Researcher: Which surface of the target does the binder cover?

Modeller: The target is a bacterial RNA-binding S4 domain-containing protein. The binder, an 84-residue miniprotein, lies across a largely nonpolar helical face and reaches the neighbouring loops and a strand.

Researcher: The target sequence is: MAKEVTALAHGEAAANEAIRASEILFGGELDGITEATFQEIAGEVPTHEIKLDRFGGEGLWLPELLHEAGLAQSRGQARKDVKGGGVYVNNRRTDDEQHKLQSGDLLFGKYLLLRRGKRNYAVVLVK

The starting binder is: NSEEYQDTFERMLIATMRIALRAARNSGEYVDPEAIERIIRLVEDDPDRYSSQSRELARELRVALRAVRRRQRREERRQRGQNQ

Backbone model:
């Protein structure tokens, strides 16, 4: 009995996840998405791996990460892209070219979803 | 628009359509049909921009969405009949 009720509740959660998954594509908030759903969608996007110690000190400079993740051809171009308002971290726009990412920005303690413009995504996996 | 080329947006769209299709095919599950419609329209409104894979998934998802709408209309009618 309890297992059947739990399975039914999980089925309703899957429907809500389909709705929340579409928010990634439309630039919506990510705070309702499960890690499993995020991995299913973002697993199709190139993943750049970094170590957690990159967040030591003042944090990780966003233009540098954009270049490392392949979203910009140079740190200088990445800086210009951020300043111009074309860069999104976890679907939130940032235009501070001096921005430093912190470990508190990680989705599920593991990921960043980076976007340049409307259609160019990269995932950063922190280990 | 080559069938072999898929930018990162399209790769995420394909994954999203698979999730939505799985949810829509689960007859015991409520799904928001307008959210699914919005996803389908990305492809239907500009099909030449997308790969054959995306176009096929959008067609499958459209079929599933029709079934969702039919079963949710049936459930509404049954509930109204029970309340009389």
């Amino acid at each position: 009995m309890a297992k059947e009720v739990t399975a039914l509740a999980h089925g309703e959660a899957a429907a809500n996840e389909a709705i929340r998954a579409s928010e990634i594509l439309f630039g919506g908030e990510l705070d309702g998405i499960t890690e499993a759903t995020f991995q299913e969608i973002a697993g199709e996007v190139p993943t750049h791996e970094i170590k957690l110690d990159r967040f030591g000190g003042e944090g990780l400079w966003l233009p540098e990460l954009l270049h490392e993740a392949g979203l910009a051809q140079s740190r200088g171009q990445a800086r210009k892209d951020v300043k111009g308002g074309g860069v999104y971290v976890n679907n939130r726009r940032t235009d501070d070219e001096q921005h430093k990412l912190q470990s508190g920005d990680l989705l599920f303690g593991k990921y960043l979803l980076l976007r340049r413009g409307k259609r160019n995504y990269a995932v950063v996996l922190v280990k | 628009n080559s069938e072999e080329y898929q930018d990162t947006f399209e790769r995420m769209l394909i994954a999203t359509m698979r999730i939505a299709l799985r949810a829509a095919r689960n007859s015991g599950e409520y799904v928001d049909p307008e959210a699914i419609e919005r996803i389908i329209r990305l492809v239907e409104d500009d099909p030449d921009r997308y790969s054959s894979q995306s176009r096929e998934l959008a067609r499958e998802l459209r079929v599933a969405l029709r079934a969702v709408r039919r079963r949710q209309r049936r459930e509404e009618r049954r509930q109204r009949g029970q309340n009389q």

Modeller: All structures and outcomes here are model predictions, untested by experiment. Every mutation is in the binder, and each mutant is compared with the template, the best design so far.

Researcher: Binder A15, in helix 1, touches target I41, while loop residue G28 has no steady contact. How do A15M and G28F alter the interaction?

Modeller: They leave it about the same in the prediction. M15 still meets target I41 and F28 finds no partner, so the added bulk seems to buy little. The template stays.

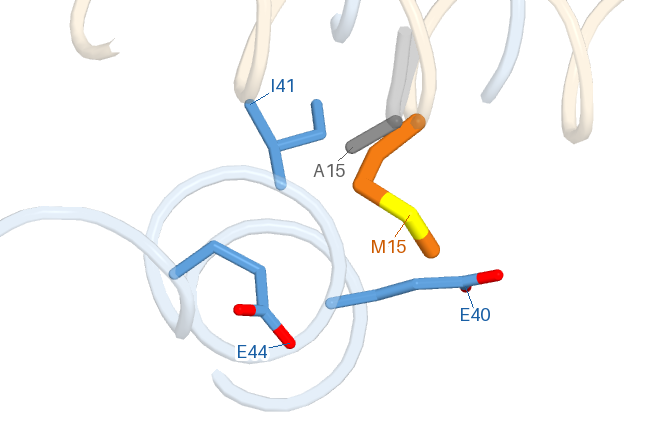
A15M near target E40, I41 and E44, with the old side chain gray, the new one orange and target residues blue. Dashes in these pictures mark polar contacts in a single prediction; the text follows the consensus of the predictions, so the two can differ.

Researcher: Binder A23, in helix 1, grazes target A14 and A18. If A23G were the only difference, would binding remain the same?

Modeller: Yes, predicted binding roughly holds. G23 has no steady contact, suggesting that the methyl group contributes little here.

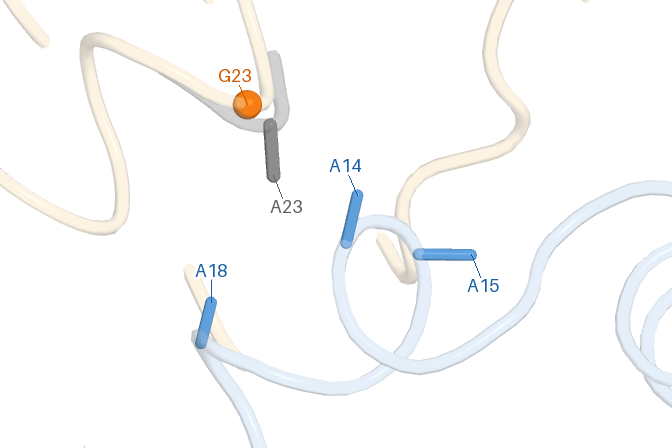
A23G near target A14, A15 and A18.

Researcher: Binder T16, in helix 1, rests on target A21 and L25. Can the T16V mutant out-bind the template?

Modeller: No, it is predicted to tie. Valine swaps a hydroxyl for a methyl and also reaches target S22 and I41. That suits a nonpolar patch, but binder T8 loses its packing on target Y121, perhaps offsetting the gain. The template is unchanged.

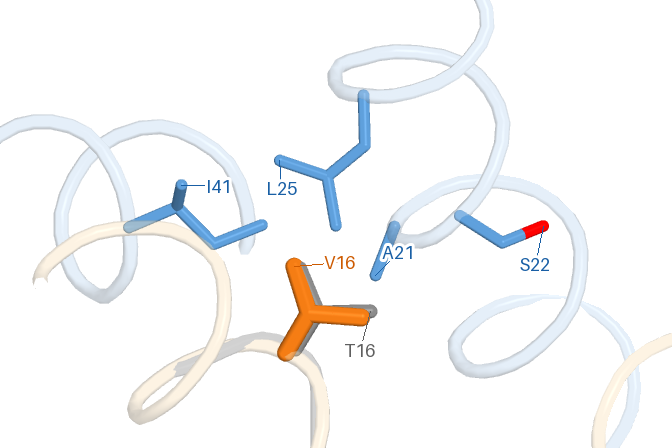
T16V among target A21, S22, L25 and I41.

Researcher: Binder E10, in helix 1, has no steady target contact. Is E10I likely to gain or lose affinity?

Modeller: It is predicted to lose a great deal, and no reliable binding pose emerges. The contacts do not explain this. Glutamate may help stabilize the binder's own fold.

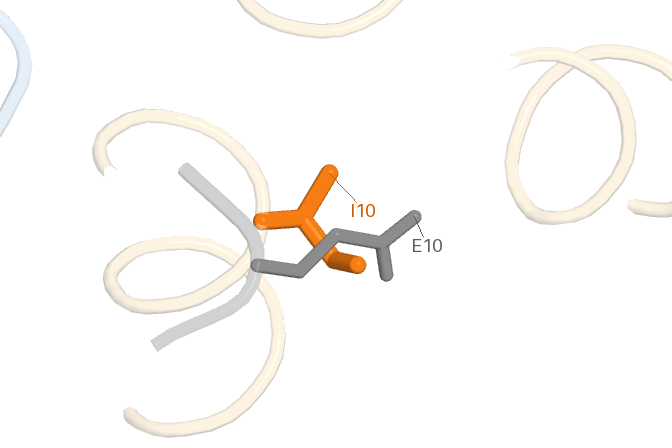
E10I, with no target residue close enough to be drawn.

Researcher: Binder F9, in helix 1, lies against target L25, R119 and Y121, with a backbone hydrogen bond to R119. Binder loop residue R49 sits near that same positive arginine. Does F9L with R49W help, hurt or do neither?

Modeller: It hurts predicted binding. W49 replaces the like-charge pairing with packing on target R119, but L9 no longer reaches target L25. Losing the ring may be the cost, though this pair cannot establish that.

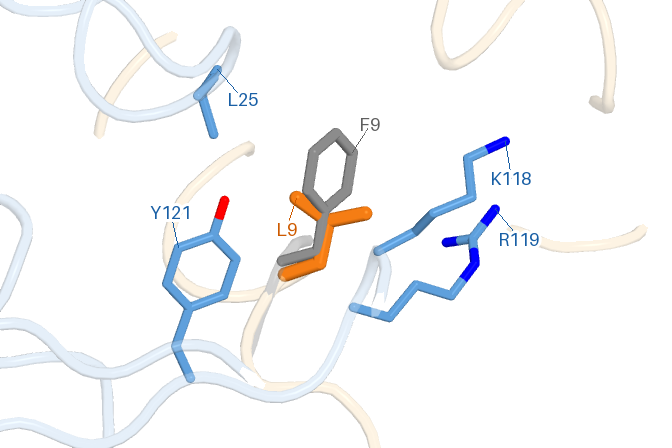
F9L near target L25, K118, R119 and Y121.

Researcher: Besides F9 in that cluster and T16 on target A21 and L25, the binder has L42, in helix 2, on target F26. If the template acquires F9M, T16W and L42E, which way does binding move?

Modeller: Sharply downward, the model predicts. M9 misses target L25, W16 adds contacts with target S22 and I41, and E42 puts a charge against target F26. Binder T8 and D32 also lose packing. Crowding or poorly solvated charge could contribute, but no single mutation can be blamed.

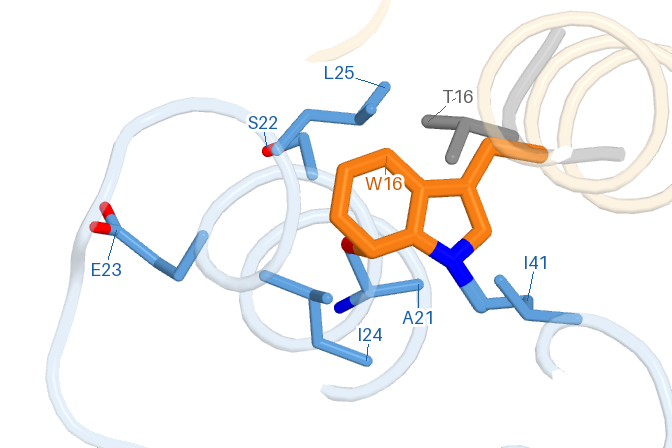
T16W among target A21, S22, E23, I24, L25 and I41.

Researcher: Binder F9 and its helix neighbour L13 both touch target L25, and binder loop residue Y30 brushes target A15. What do F9V, L13H and Y30L do to the interaction?

Modeller: They greatly diminish it in the prediction, leaving no dependable pose. A smaller residue and a more polar one may together undermine the packing around target L25, although the three effects cannot be separated.

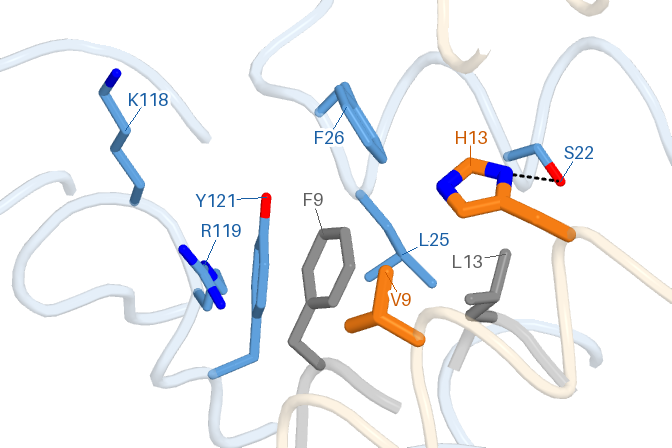
F9V and L13H near target S22, L25, F26, K118, R119 and Y121.

Researcher: If F9L alone replaces the ring that meets target L25, R119 and Y121, does binding stay the same?

Modeller: No, it is predicted to decrease. L9 keeps only its packing on target R119, and binder D7 loses its salt bridge to that arginine. The broad phenylalanine ring probably fills this site better, and F9L could by itself account for the loss seen when it is paired with R49W.

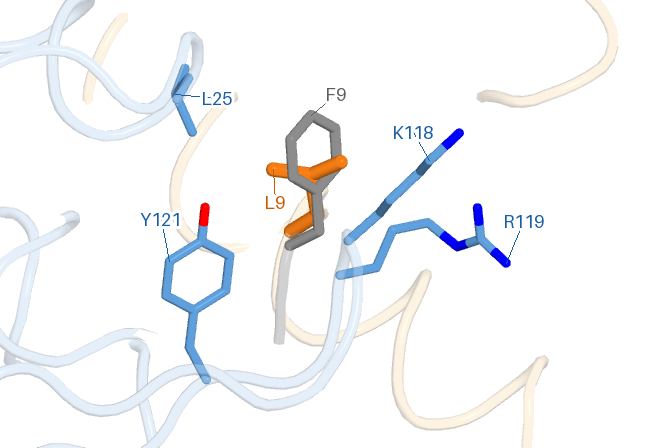
F9L beside target L25, K118, R119 and Y121.

Researcher: In the binder loop, Y30 skims target A15 and D32 lies on target I19. Can a mutant with Y30F and D32P out-bind the template?

Modeller: Yes, it is predicted to. F30 settles against target G11 and E12, P32 keeps the contact with target I19, and binder S27 now touches target G11. Shedding a hydroxyl and a charge may suit this surface, and proline may stiffen the loop. The credit is shared, and both mutations enter the template.

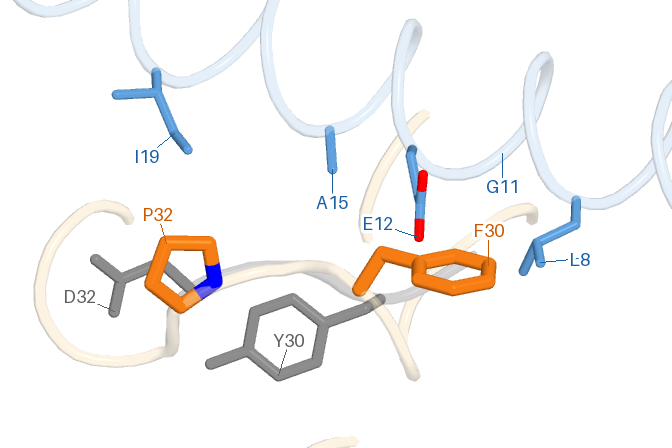
Y30F and D32P near target L8, G11, E12, A15 and I19.

Researcher: Binder T8, in helix 1, touches target V45, P46 and Y121 and hydrogen-bonds to the backbone of R119 and Y121. Should T8S gain or lose affinity?

Modeller: Likely neither, as predicted affinity holds. Serine loses target P46 but keeps both hydrogen bonds, so the hydroxyl probably matters more than the methyl. The template keeps T8.

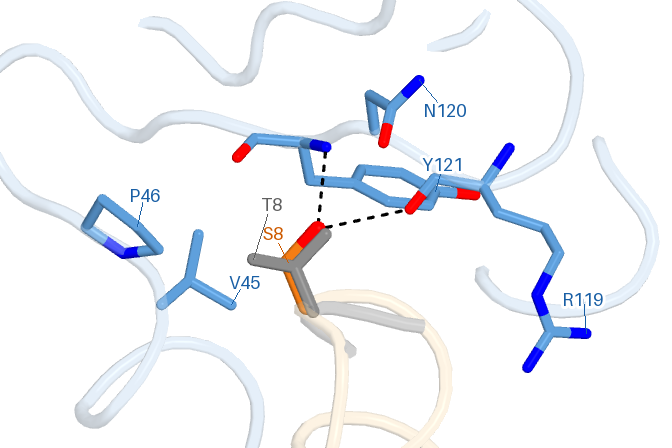
T8S near target V45, P46, R119, N120 and Y121.

Researcher: Binder L13 contacts target L25, binder F30 contacts target G11 and E12, and binder L42 contacts target F26. How do you rate L13A, F30Y and L42M together?

Modeller: They hurt predicted binding badly, and the binder adopts a different pose. A13 touches target S22, L25 and F26, Y30 makes a backbone hydrogen bond with target N16, and M42 meets target E23 and F26. Altering three packing residues may unseat the binder, but their individual roles are unresolved.

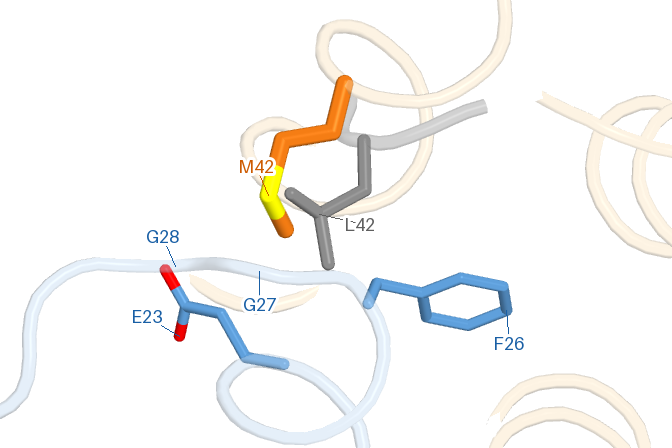
L42M near target E23, F26, G27 and G28, with the old binder laid onto the new pose.

Researcher: Binder D7 forms a salt bridge with target R119, binder R49 sits close to that arginine, and binder A23 grazes target A14, A15 and A18. Where would D7E, A23Y and R49Y take binding?

Modeller: Far downward, according to the prediction. Y23 packs against target A14, E17 and A18, but E7 has no steady partner and Y49 only brushes target R119. Binder T8 and F9 lose their hydrogen bonds to the target backbone. New contacts from binder Y5 to target G70 and L71 apparently cannot replace that network, whichever mutation disrupts it.

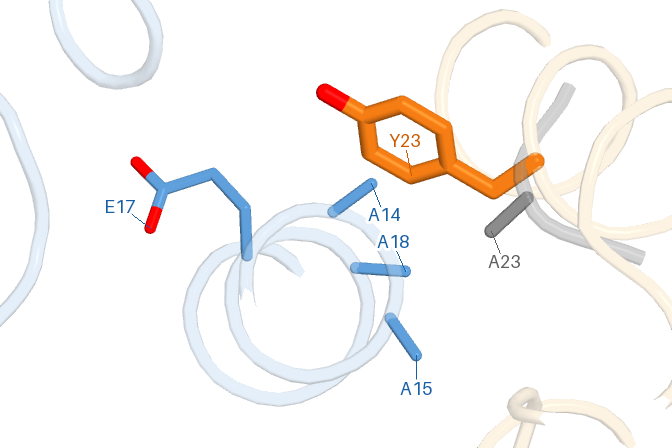
A23Y near target A14, A15, E17 and A18.

Researcher: Binder T16 now touches target A21, S22 and L25. Further along helix 1, A20 grazes target A18, and binder loop residue S27 meets target G11. How do T16V, A20L and S27A alter the interaction?

Modeller: They enhance it in the model, and all three join the template. V16 adds target I41, L20 packs on target A18 and S22, and A27 stays on target G11. A more nonpolar face plausibly fits these small residues. T16V alone ties in the starting design, so the gain may need the other mutations or the altered loop.

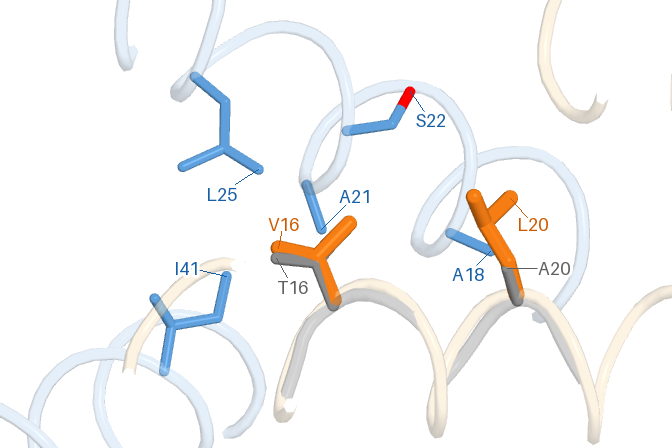
T16V and A20L among target A18, A21, S22, L25 and I41.

Researcher: Binder I19, in helix 1, contacts target A18, A21, E40 and I41, and R38, in helix 2, rests on target F26. With I19R and R38L, would binding remain the same?

Modeller: No, predicted binding falls. R19 gains a salt bridge with target E40 and a hydrogen bond to target T37, but leaves target A21 and I41. L38 still touches target F26. The polar bonds may not repay the lost packing, though R38L could also be responsible.

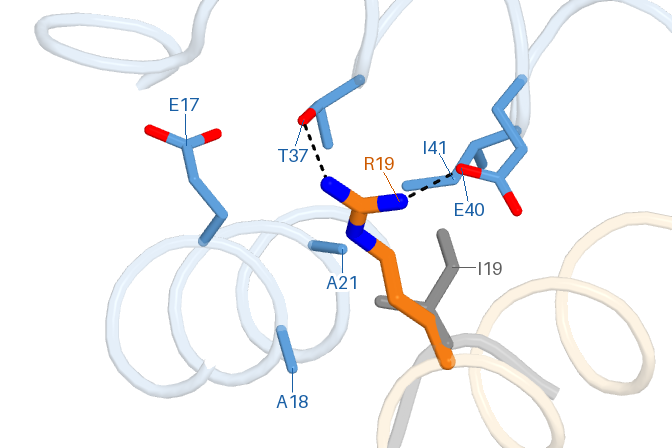
I19R near target E17, A18, A21, T37, E40 and I41.

Researcher: Starting from that same isoleucine on target A18, A21, E40 and I41, can I19M out-bind the template?

Modeller: Yes, the prediction says it can. M19 keeps target A18, A21 and E40 and trades I41 for T37, while binder R11 gains a hydrogen bond to the backbone of target E44. A flexible, uncharged chain probably fits better between these target helices. I19M is carried forward.

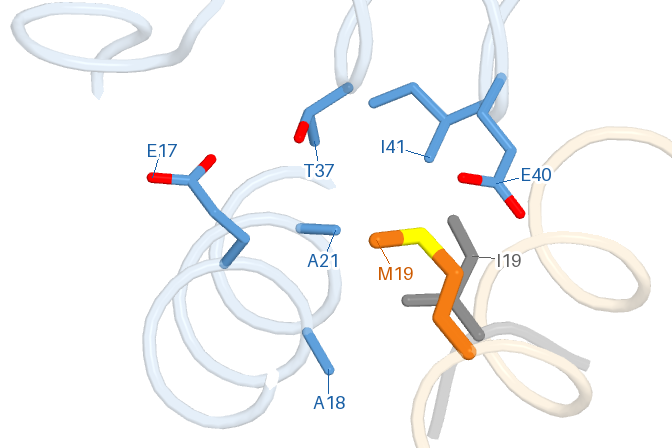
I19M near target E17, A18, A21, T37, E40 and I41.

Researcher: Binder F9 still meets target L25, R119 and Y121, binder M19 spans target A18, A21, T37 and E40, and binder A23 touches target A15. Would F9L, M19E and A23L gain or lose affinity?

Modeller: A large loss is predicted. L9 keeps the phenylalanine's contacts this time, and L23 touches target A14 and A15, but E19 merely grazes target A18. Binder V16 and L20 also lose packing. Repulsion from target E40 is a plausible cause, although F9L is already unfavorable alone in the starting design.

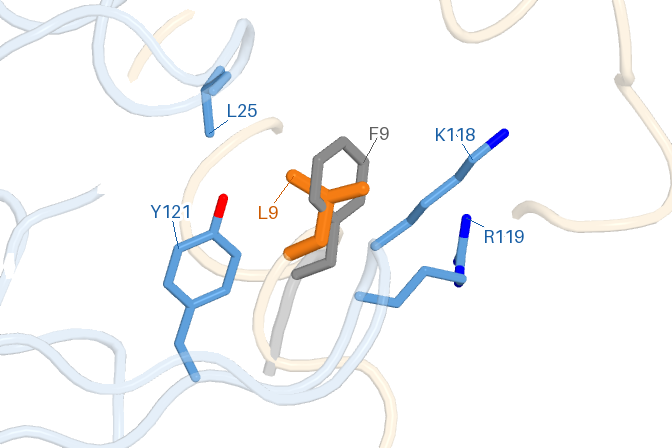
F9L near target L25, K118, R119 and Y121.

Researcher: Binder T8 packs on target P46 and Y121 and hydrogen-bonds to the target backbone, while binder R49 lies against target R119. Are T8S and R49S helpful, harmful or neutral?

Modeller: Neutral, in the prediction. S8 again keeps both hydrogen bonds while losing target P46, and S49 has no steady contact. Removing the like-charge pairing brings no evident benefit, perhaps because its packing goes too. The template stays.

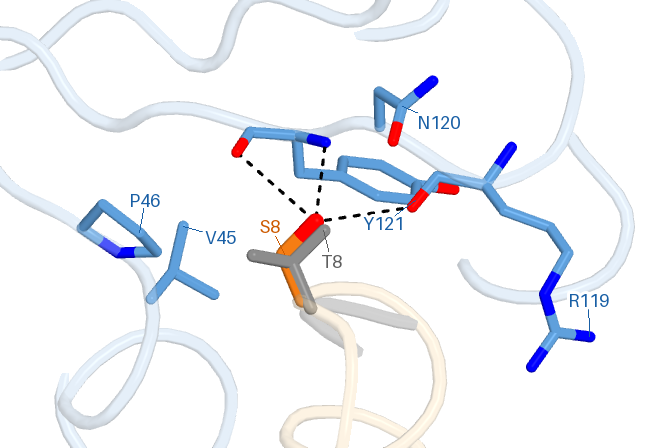
T8S beside target V45, P46, R119, N120 and Y121.

Researcher: Which design is best overall?

Modeller: The one carrying T16V, I19M, A20L, S27A, Y30F and D32P. It is predicted to bind far better than the start, with a confidently modelled interface.

Its sequence is: NSEEYQDTFERMLIAVMRMLLRAARNAGEFVPPEAIERIIRLVEDDPDRYSSQSRELARELRVALRAVRRRQRREERRQRGQNQ

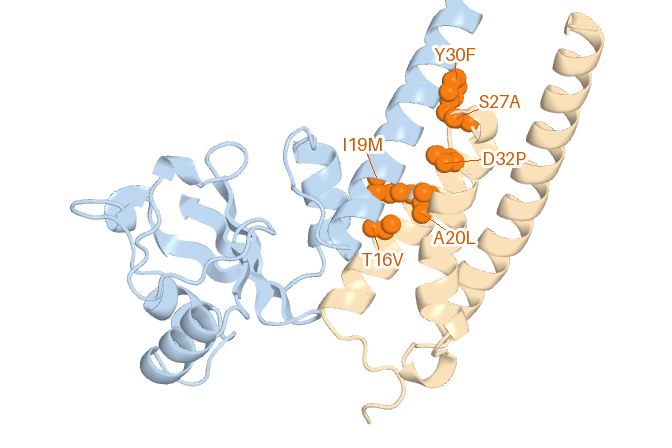
The whole final complex, with the target pale blue, the binder pale orange and side chains that differ from the start as orange spheres.

Researcher: What does this target want from a binder?

Modeller: Around target R119 and Y121, the predictions favor aspartate at binder position 7, a small hydroxyl-bearing residue at 8 and phenylalanine at 9. Along the target's helical face, they favor nonpolar packing from binder M12, L13, V16, M19 and L20, with I39 and L42 against target F26. At the edge, binder R22 pairs with target E40 and binder R11 bonds to the backbone of target E44. In the binder loop, the best design has A27, F30 and P32, though none is judged alone.

The predictions argue against replacing binder F9 with leucine or binder E10 with isoleucine, even though E10 makes no steady contact. Mutants with a charge at binder position 19 or 42, tryptophan at 16, or a smaller or polar residue at 13 also fare poorly, but always alongside other mutations. Extra contacts alone do not guarantee a predicted gain, especially when the hydrogen bonds or central packing give way.